Researcher: The target is prephenate dehydrogenase from Alteromonadaceae, possibly just one domain: MDKTKLIEQIQENLKDIYHKAIDADTVIQQQQEQGKAKYTELFKDSLFKAKDRQFLPYVEELASDLVLLQESQDDEHFVTQLKVMVAKLEQIHGLLANFKQLTR

The starting antibody Fv is: VH: QVHLVQSGAEVKKPGASVKVSCKASGYTFTDYYMHWVRQAPGQRLEWMGWINPDSGAARYSQKFQDRVTITRDTSASTAYMELSSLRSEDTAVYYCALLEMVRIDLEDSIWGQGTMVTVSS VL: DIVMTQSPDSLAVSLGERATINCKSSQNLYNVIYGQNALAWYQQKPGQPPKLLFYWASKRASGVPDRFSGSGSGTDFTLTISSLQAEDVAVYYCHQYNPRSSTFGGGTKVEIK

Predicted complex (target, then binder):
């Protein structure tokens, strides 16, 4: 397992999600200003600590998680953290895709 | 190649409105925010706002928010900026631009050619 | 809006000498996703649109001569021209591109002394 390569792959995934979150958050802000939709909490049963009306705080949590993953010295701890991060990544990708489809 | 082509120069009287167009080509119009920036003769660049062409949502600088409207027509790959209640100090070159460095693969800036708007009595 | 403050407003530098332009933001420009500062520098010559010099504070745009350098982090940024050339006479702008807004500095006019 090449930890450096895995971290690089996660970093690229985060950049992709970041762009998608910016797009989604622009739509959310416009809808809130028009009083049409209420996105007081994006994830109901999420793995995230964040609770917000926008996607960016969730992406920022993942960025912080990645820093902790890079600092992990124990292989068992690294694998445990990696599994949590992958699950979070899957959740946010799914929610962003569903959001984009629903707001078309 | 990426191109932003703006509508031609305009001369307006105080109190009128102007609408400048910016036609995009060479990329997927809805993938990047379109920004509007103006520059009065001999003066600084002033950011006016942006639009997400995919959703149509727009944000404006506080200076212009009461008078500017930014829109787009996705079928024409065209963004528009309308400035109302024109004053002589609105005389400037108005630019559309792609300013999202985080998403631009191009190693050069992408600006329209500019549209001169002259407000005179 | 994030306020961008450039200094000086203008400067005159002898050919071959160093020009230093400073930019300060009202907020930290560090982007945690990219691990970089969301700050760009533009050069604008009379009658032309601005031309990108640097993004992410220090990443060189295509075709920008080696004598230019961008540096800084957080709220304080610098554009340096190590040996001024005649073609470097222009107005230079810093630009922040935080996701919620975009702001230009007031510009710095560089002239030959």
């Amino acid at each position: 397992m090449d930890k450096t390569k895995l971290i690089e792959q996660i970093q690229e995934n985060l950049k992709d999600i970041y762009h998608k979150a910016i797009d989604a958050d622009t739509v959310i802000q416009q809808q809130q200003e028009q009083g049409k939709a209420k996105y007081t909490e994006l994830f109901k049963d999420s793995l995230f600590k964040a609770k917000d009306r926008q996607f960016l705080p969730y992406v920022e949590e993942l960025a912080s998680d990645l820093v902790l993953l890079q600092e992990s010295q124990d292989d068992e701890h690294f694998v445990t953290q990696l599994k949590v991060m992958v699950a979070k990544l899957e959740q946010i990708h799914g929610l962003l895709a569903n959001f984009k489809q629903l707001t078309r | 190649q990426v191109h932003l082509v703006q509508s031609g120069a305009e001369v307006k009287k105080p109190g009128a409105s102007v609408k400048v167009s910016c036609k995009a080509s060479g990329y997927t119009f809805t993938d990047y925010y379109m920004h509007w920036v103006r520059q009065a003769p001999g003066q600084r660049l002033e950011w006016m706002g942006w639009i997400n062409p995919d959703s149509g949502a727009a944000r404006y600088s506080q200076k212009f928010q009461d008078r500017v409207t930014i829109t787009r027509d996705t079928s024409a790959s065209t963004a528009y900026m309308e400035l109302s209640s024109l004053r002589s100090e609105d005389t400037a070159v108005y630019y559309c631009a792609l300013l999202e460095m985080v998403r631009i693969d191009l190693e050069d800036s992408i600006w329209g050619q500019g549209t001169m708007v002259t407000v005179s009595s | 809006d994030i306020v961008m403050t450039q200094s000086p407003d203008s400067l005159a530098v002898s050919l071959g000498e160093r020009a230093t332009i400073n930019c300060k933001s009202s907020q930290n420009l560090y982007n945690v996703i990219y691990g970089q500062n969301a700050l760009a520098w533009y050069q604008q010559k009379p009658g032309q649109p601005p031309k990108l010099l640097f993004y992410w504070a220090s990443k060189r745009a295509s075709g920008v001569p080696d004598r230019f350098s961008g540096s800084g982090s957080g709220t304080d940024f610098t554009l340096t021209i190590s040996s001024l050339q005649a073609e470097d006479v222009a107005v230079y702008y810093c630009h922040q591109y935080n996701p919620r807004s975009s702001t230009f500095g007031g510009g710095t006019k560089v002239e030959i002394k």

How does it sit?

Modeller: On a mostly helical surface. Numbering runs sequentially along each chain; H: and L: mark the binder's heavy and light chains, and unprefixed residues are the target's. CDR-L1 covers Leu14, Lys15 and Tyr18, CDR-H3 meets His19, CDR-H1 touches Ile22, CDR-H2 rests on Thr26, and CDR-L3 reaches Tyr18, Ile22 and Gln54. All structures and binding changes here are computed predictions, not measurements.

Researcher: L:Ile33 and L:Tyr34 both lie against Lys15 and Tyr18, and the tyrosine hydrogen-bonds to His19. Weaker or stronger with L:Ile33→Thr/L:Tyr34→Trp?

Modeller: Predicted far weaker, with no reliable placement. Threonine offers less hydrophobic surface and tryptophan lacks the hydroxyl; either could matter.

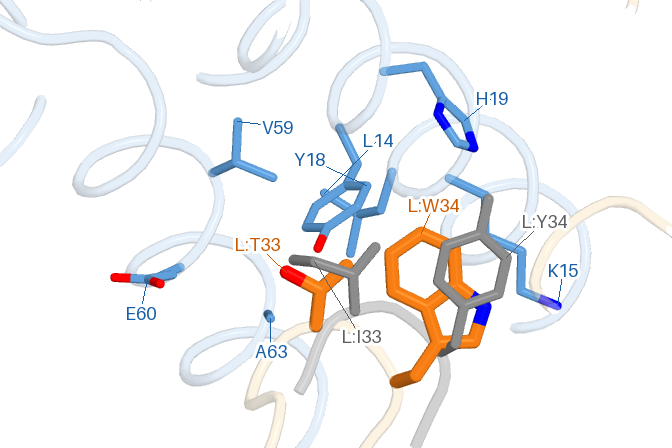
L:Ile33→Thr/L:Tyr34→Trp near Lys15, Tyr18 and His19, with old side chains gray, new ones orange and target residues blue. These views use one predicted model apiece and draw its polar contacts as dashes; some don't hold up in repeat predictions, and the text doesn't count them.

Researcher: H:Ala57 touches Thr26, and H:Arg103 touches His19. What does H:Ala57→Tyr/H:Arg103→Tyr do to affinity?

Modeller: Raises it, in the model, so this becomes the parent, the design we edit next. Both tyrosines keep those contacts, H:Tyr57 adds Gln30, and H:Asp54 gains a salt bridge with Lys100. Broader packing may help, though neither edit is isolated.

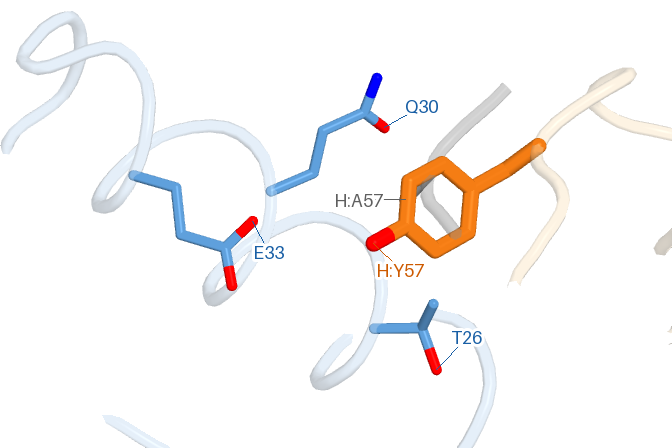
H:Ala57→Tyr beside Thr26 and Gln30.

Researcher: Does H:Tyr57→Ile/L:Pro99→Gly cost us anything? That CDR-L3 proline sits against Tyr18 and Ile22.

Modeller: Yes, predicted binding falls, and the parent stays. The isoleucine covers Asp23, Thr26 and Val27, and the glycine backbone hydrogen-bonds to Tyr18. However, the Lys100 bridge and some packing on Leu14 and Ile22 disappear, perhaps outweighing the gains.

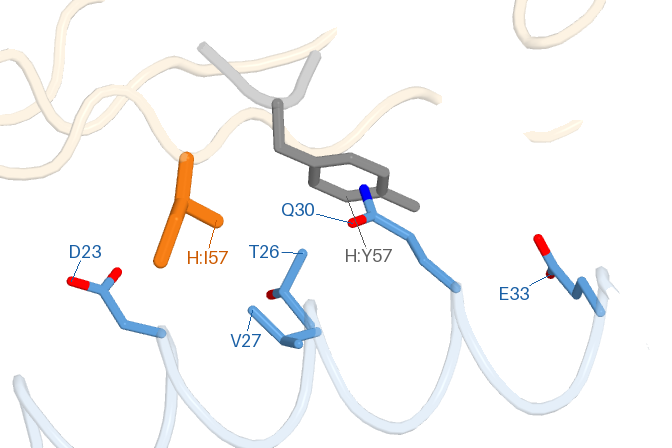
H:Tyr57→Ile beside Asp23, Thr26 and Val27.

Researcher: L:Tyr34 bonds to His19, while L:Gly35 has no lasting contact. Weaker or stronger with L:Tyr34→Phe/L:Gly35→Gln?

Modeller: Much weaker by prediction, without a dependable pose. Phenylalanine cannot make that bond, and replacing glycine might strain the loop.

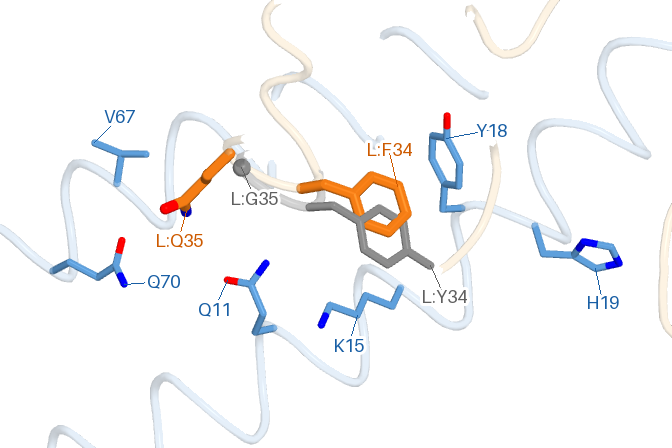
L:Tyr34→Phe/L:Gly35→Gln near Lys15, Tyr18 and His19.

Researcher: And H:Ile104→Asp/L:Tyr34→Phe? The CDR-H3 isoleucine makes no steady contact.

Modeller: Expected affinity drops sharply, again with no trustworthy pose. The recurring phenylalanine points toward the missing hydroxyl, without proving it.

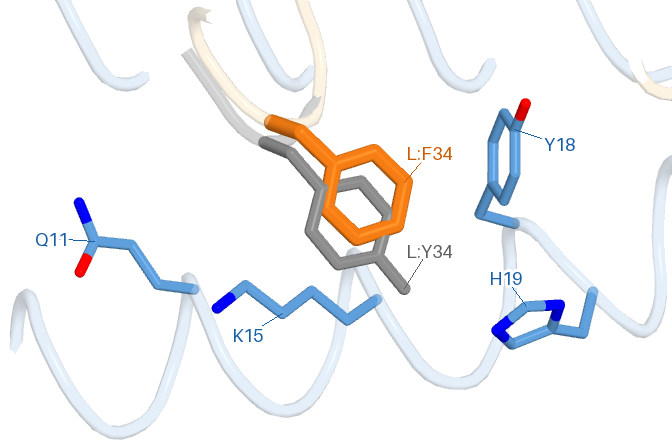
L:Tyr34→Phe near Lys15, Tyr18 and His19.

Researcher: H:Arg59 grazes Gln29 and Gln30, and H:Tyr103 rests on His19. Is there a cost to H:Arg59→Met/H:Tyr103→Asp?

Modeller: Yes, a large predicted loss. Neither replacement holds a contact, and the Lys100 bridge goes. Small gains at Gln30 and Glu60 apparently cannot compensate.

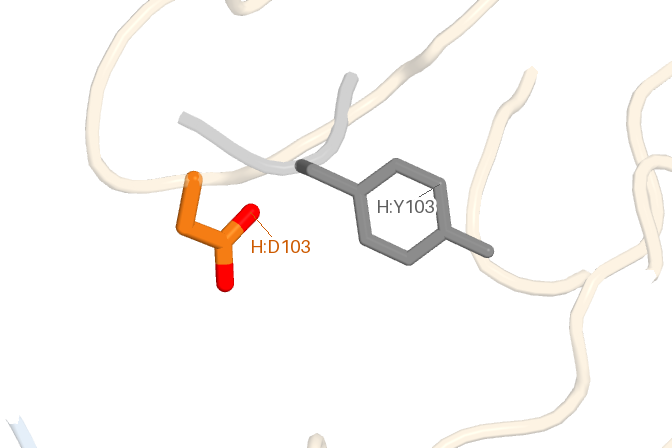
H:Tyr103→Asp, with the old binder laid onto the new pose and no target residue close enough to draw.

Researcher: In the parent, H:Tyr33 hydrogen-bonds to Asp23, L:Val32 brushes Ala63, and L:Pro99 meets Tyr18 and Ile22. Weaker or stronger with H:Tyr33→Arg/L:Val32→Ile/L:Pro99→Gly?

Modeller: Predicted stronger, and all three carry forward. The arginine forms a salt bridge with Asp23 and bonds to the His19 backbone. The longer isoleucine reaches Glu60, Ala63 and Ser64, and the glycine backbone bonds to Tyr18. Charge pairing and fuller packing plausibly offset losing the Lys100 bridge.

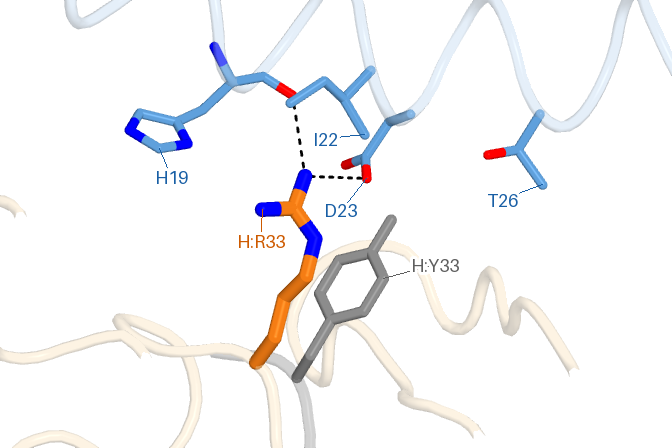
H:Tyr33→Arg beside His19, Ile22 and Asp23.

Researcher: Now H:Arg33 holds Asp23, H:Tyr57 touches Asp23 and Val27 and bonds to Thr103, and L:Asn31 bonds to Tyr18. How does H:Arg33→Tyr/H:Tyr57→Ala/L:Asn31→His affect affinity?

Modeller: It greatly reduces modelled affinity. Histidine keeps the Tyr18 bond, but the tyrosine only skims the target and alanine touches just Thr26. Loosening the hold on Asp23 is a likely cause.

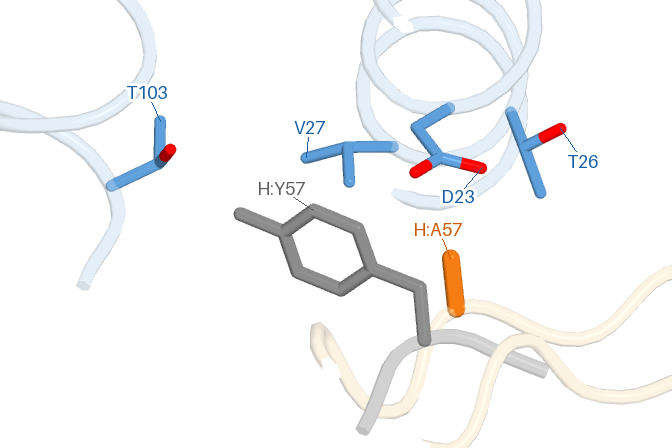
H:Tyr57→Ala near Asp23, Thr26, Val27 and Thr103.

Researcher: Do we lose anything with H:Arg33→Gln/L:Tyr34→Glu/L:Arg100→Tyr? The first two hold Asp23 and His19; L:Arg100 pairs with Asp25 and bonds to Gln54.

Modeller: Yes, much of the predicted binding. Glutamine hardly reaches the target, and glutamate retains only Lys15. L:Tyr100 contacts Ile22, Asp25 and Leu56, but that probably cannot replace the arginines' salt bridges and the ring against Tyr18.

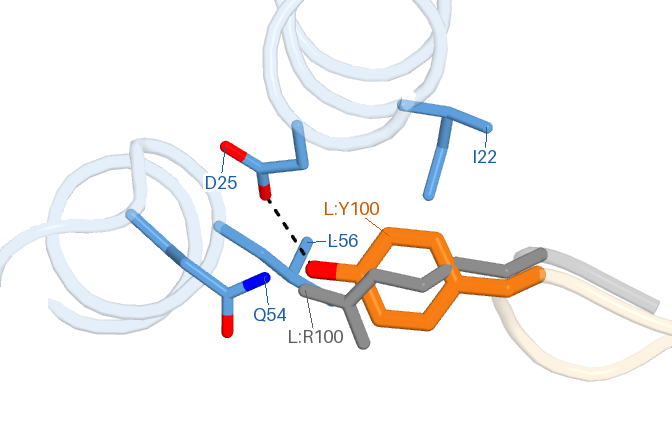
L:Arg100→Tyr among Ile22, Asp25, Gln54 and Leu56.

Researcher: H:Arg33 pairs with Asp23, and L:Ile32 spans Glu60, Ala63 and Ser64. Weaker or stronger with H:Arg33→Leu/L:Ile32→Met?

Modeller: Far weaker, as computed. Leucine loses touch and methionine keeps only Ser64. Leucine cannot pair with a carboxylate, and flexible methionine may fit less snugly.

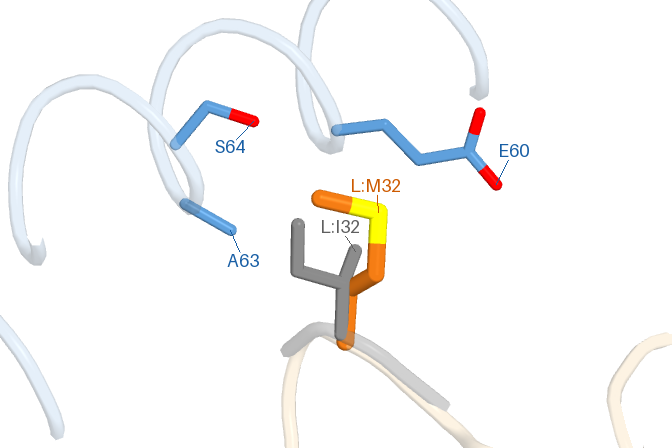
L:Ile32→Met beside Glu60, Ala63 and Ser64.

Researcher: What does H:Tyr57→Asn/H:Tyr103→Phe do? The first tyrosine meets Asp23, Val27 and Thr103, the second Tyr18 and His19.

Modeller: It leaves predicted affinity about level, so the parent stays. The phenylalanine loses contact and the H:Arg33 salt bridge goes, but the asparagine and H:Ser55 bond to Asp23, while H:Met101 meets His19. These changes may cancel.

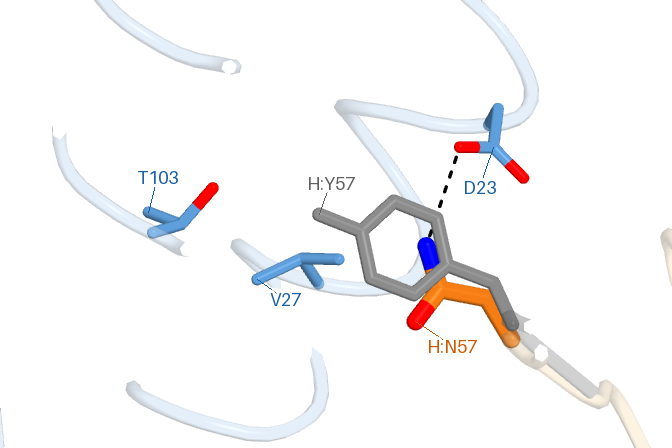
H:Tyr57→Asn near Asp23, Val27 and Thr103.

Researcher: Does L:Ile32→Tyr/L:Arg100→Leu cost anything? Those hold the Ala63 patch and Asp25 with Gln54, respectively.

Modeller: Yes, expected binding declines. Tyrosine touches only Glu60, and leucine trades polar bonds for packing on Ile22 and Leu56. That site may prefer a positive charge, though the tyrosine could share the blame.

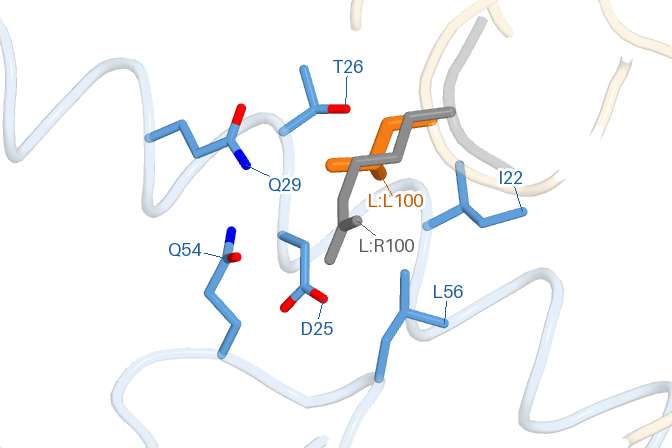
L:Arg100→Leu near Ile22, Asp25, Gln54 and Leu56.

Researcher: H:Asn52 bonds to Asp23, and L:Tyr34 to His19. Weaker or stronger with H:Asn52→Tyr/L:Tyr34→Asp?

Modeller: Predicted much weaker, with no credible placement. A ring might crowd Asp23, while aspartate gives up the aromatic surface facing Lys15 and Tyr18.

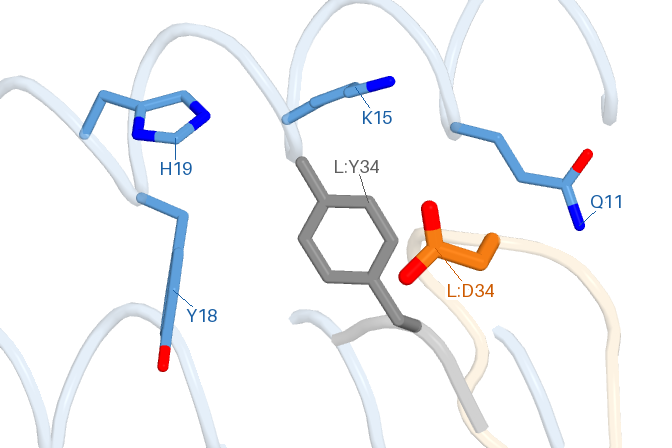
L:Tyr34→Asp near Lys15, Tyr18 and His19.

Researcher: How does affinity respond to H:Asn52→Asp/L:Gly99→Leu, at the hydrogen bonds to Asp23 and Tyr18?

Modeller: It falls steeply in the model, and the pose is uncertain. Aspartate would probably repel Asp23, and leucine may not fit where the backbone approaches Tyr18.

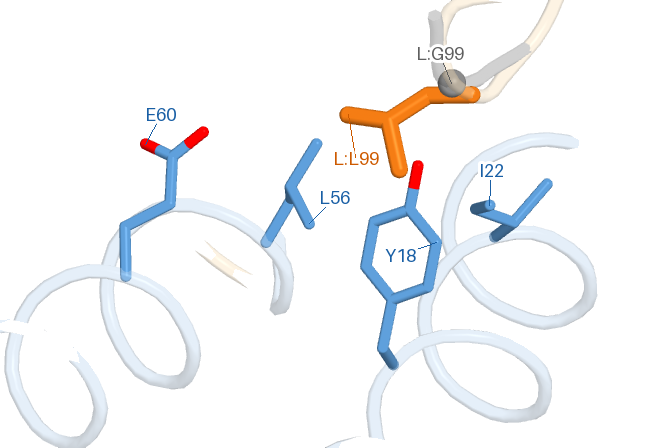
L:Gly99→Leu near Tyr18, Ile22 and Leu56, with the variant laid onto the earlier design's pose.

Researcher: H:Ser55 grazes Asp23, H:Tyr57 lies against it, and L:Asn31 bonds to Tyr18. Any cost to H:Ser55→Thr/H:Tyr57→Asp/L:Asn31→Tyr?

Modeller: Yes, a heavy predicted loss, with no convincing pose. Another acid near Asp23 is one suspect, extra bulk beside Tyr18 another.

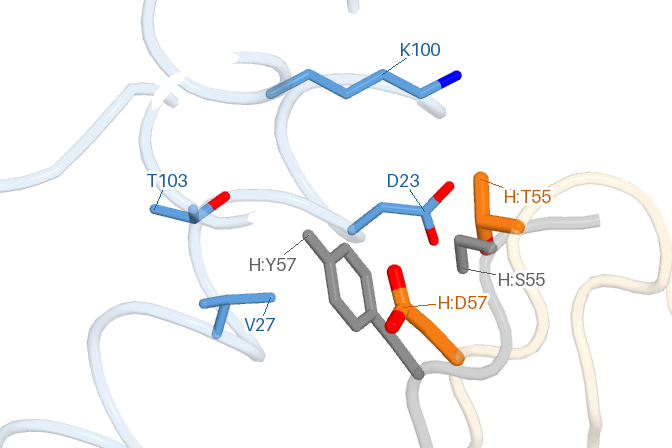
H:Ser55→Thr/H:Tyr57→Asp near Asp23, Val27 and Thr103.

Researcher: H:Tyr57 meets Asp23, Val27 and Thr103, while H:Ile104 has no stable partner. Weaker or stronger with H:Tyr57→Ile/H:Ile104→Asp?

Modeller: Stronger by prediction, so both are kept. The isoleucine covers Asp23, Thr26 and Val27, perhaps letting H:Ser55 form its new bond to Asp23. Contacts reveal no role for the aspartate. Both edits appeared earlier in weaker variants, so their value seems to depend on the surrounding residues.

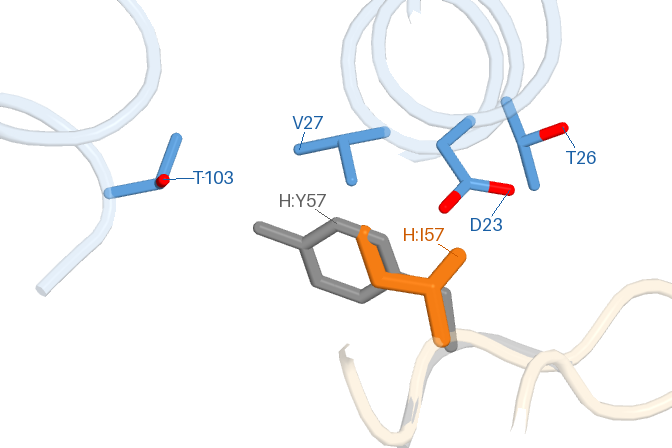
H:Tyr57→Ile near Asp23, Thr26, Val27 and Thr103.

Researcher: Which design comes out best overall?

Modeller: That last variant, confidently placed and predicted to bind far better than the start. It carries H:Tyr33→Arg/H:Ala57→Ile/H:Arg103→Tyr/H:Ile104→Asp/L:Val32→Ile/L:Pro99→Gly.

Its sequence is: VH: QVHLVQSGAEVKKPGASVKVSCKASGYTFTDYRMHWVRQAPGQRLEWMGWINPDSGIARYSQKFQDRVTITRDTSASTAYMELSSLRSEDTAVYYCALLEMVYDDLEDSIWGQGTMVTVSS VL: DIVMTQSPDSLAVSLGERATINCKSSQNLYNIIYGQNALAWYQQKPGQPPKLLFYWASKRASGVPDRFSGSGSGTDFTLTISSLQAEDVAVYYCHQYNGRSSTFGGGTKVEIK

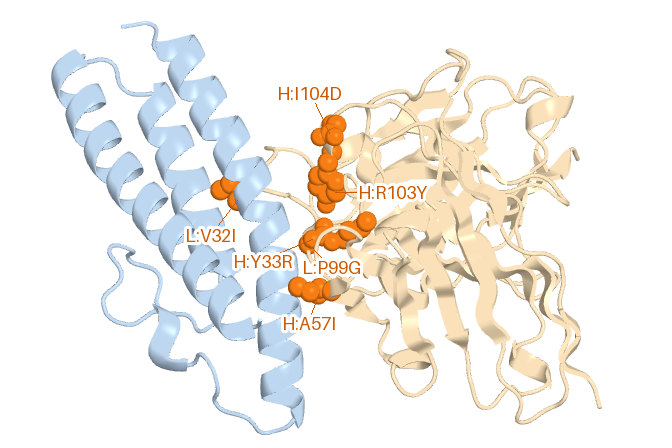
The whole final complex, target pale blue and binder pale orange, with side chains that differ from the start as orange spheres.

Researcher: So what does this target want?

Modeller: The predictions favor positive charge and hydrogen-bond donors facing its aspartates: H:Arg33, H:Asn52 and H:Ser55 around Asp23, and L:Arg100 at Asp25. Around Tyr18 and His19 they favor the rings of L:Tyr34 and H:Tyr103, compact L:Asn31 and the backbone of L:Gly99. Branched hydrophobic side chains suit the helix surfaces, with H:Ile57 over Thr26 and Val27, L:Ile32 over Ala63, and L:Ile33 against Lys15 and Tyr18.

They argue against acids beside Asp23, neutral replacements for H:Arg33 or L:Arg100, and replacing L:Tyr34, where every substitution came with a large predicted loss. Since edits always came in groups, each single-position preference remains an inference.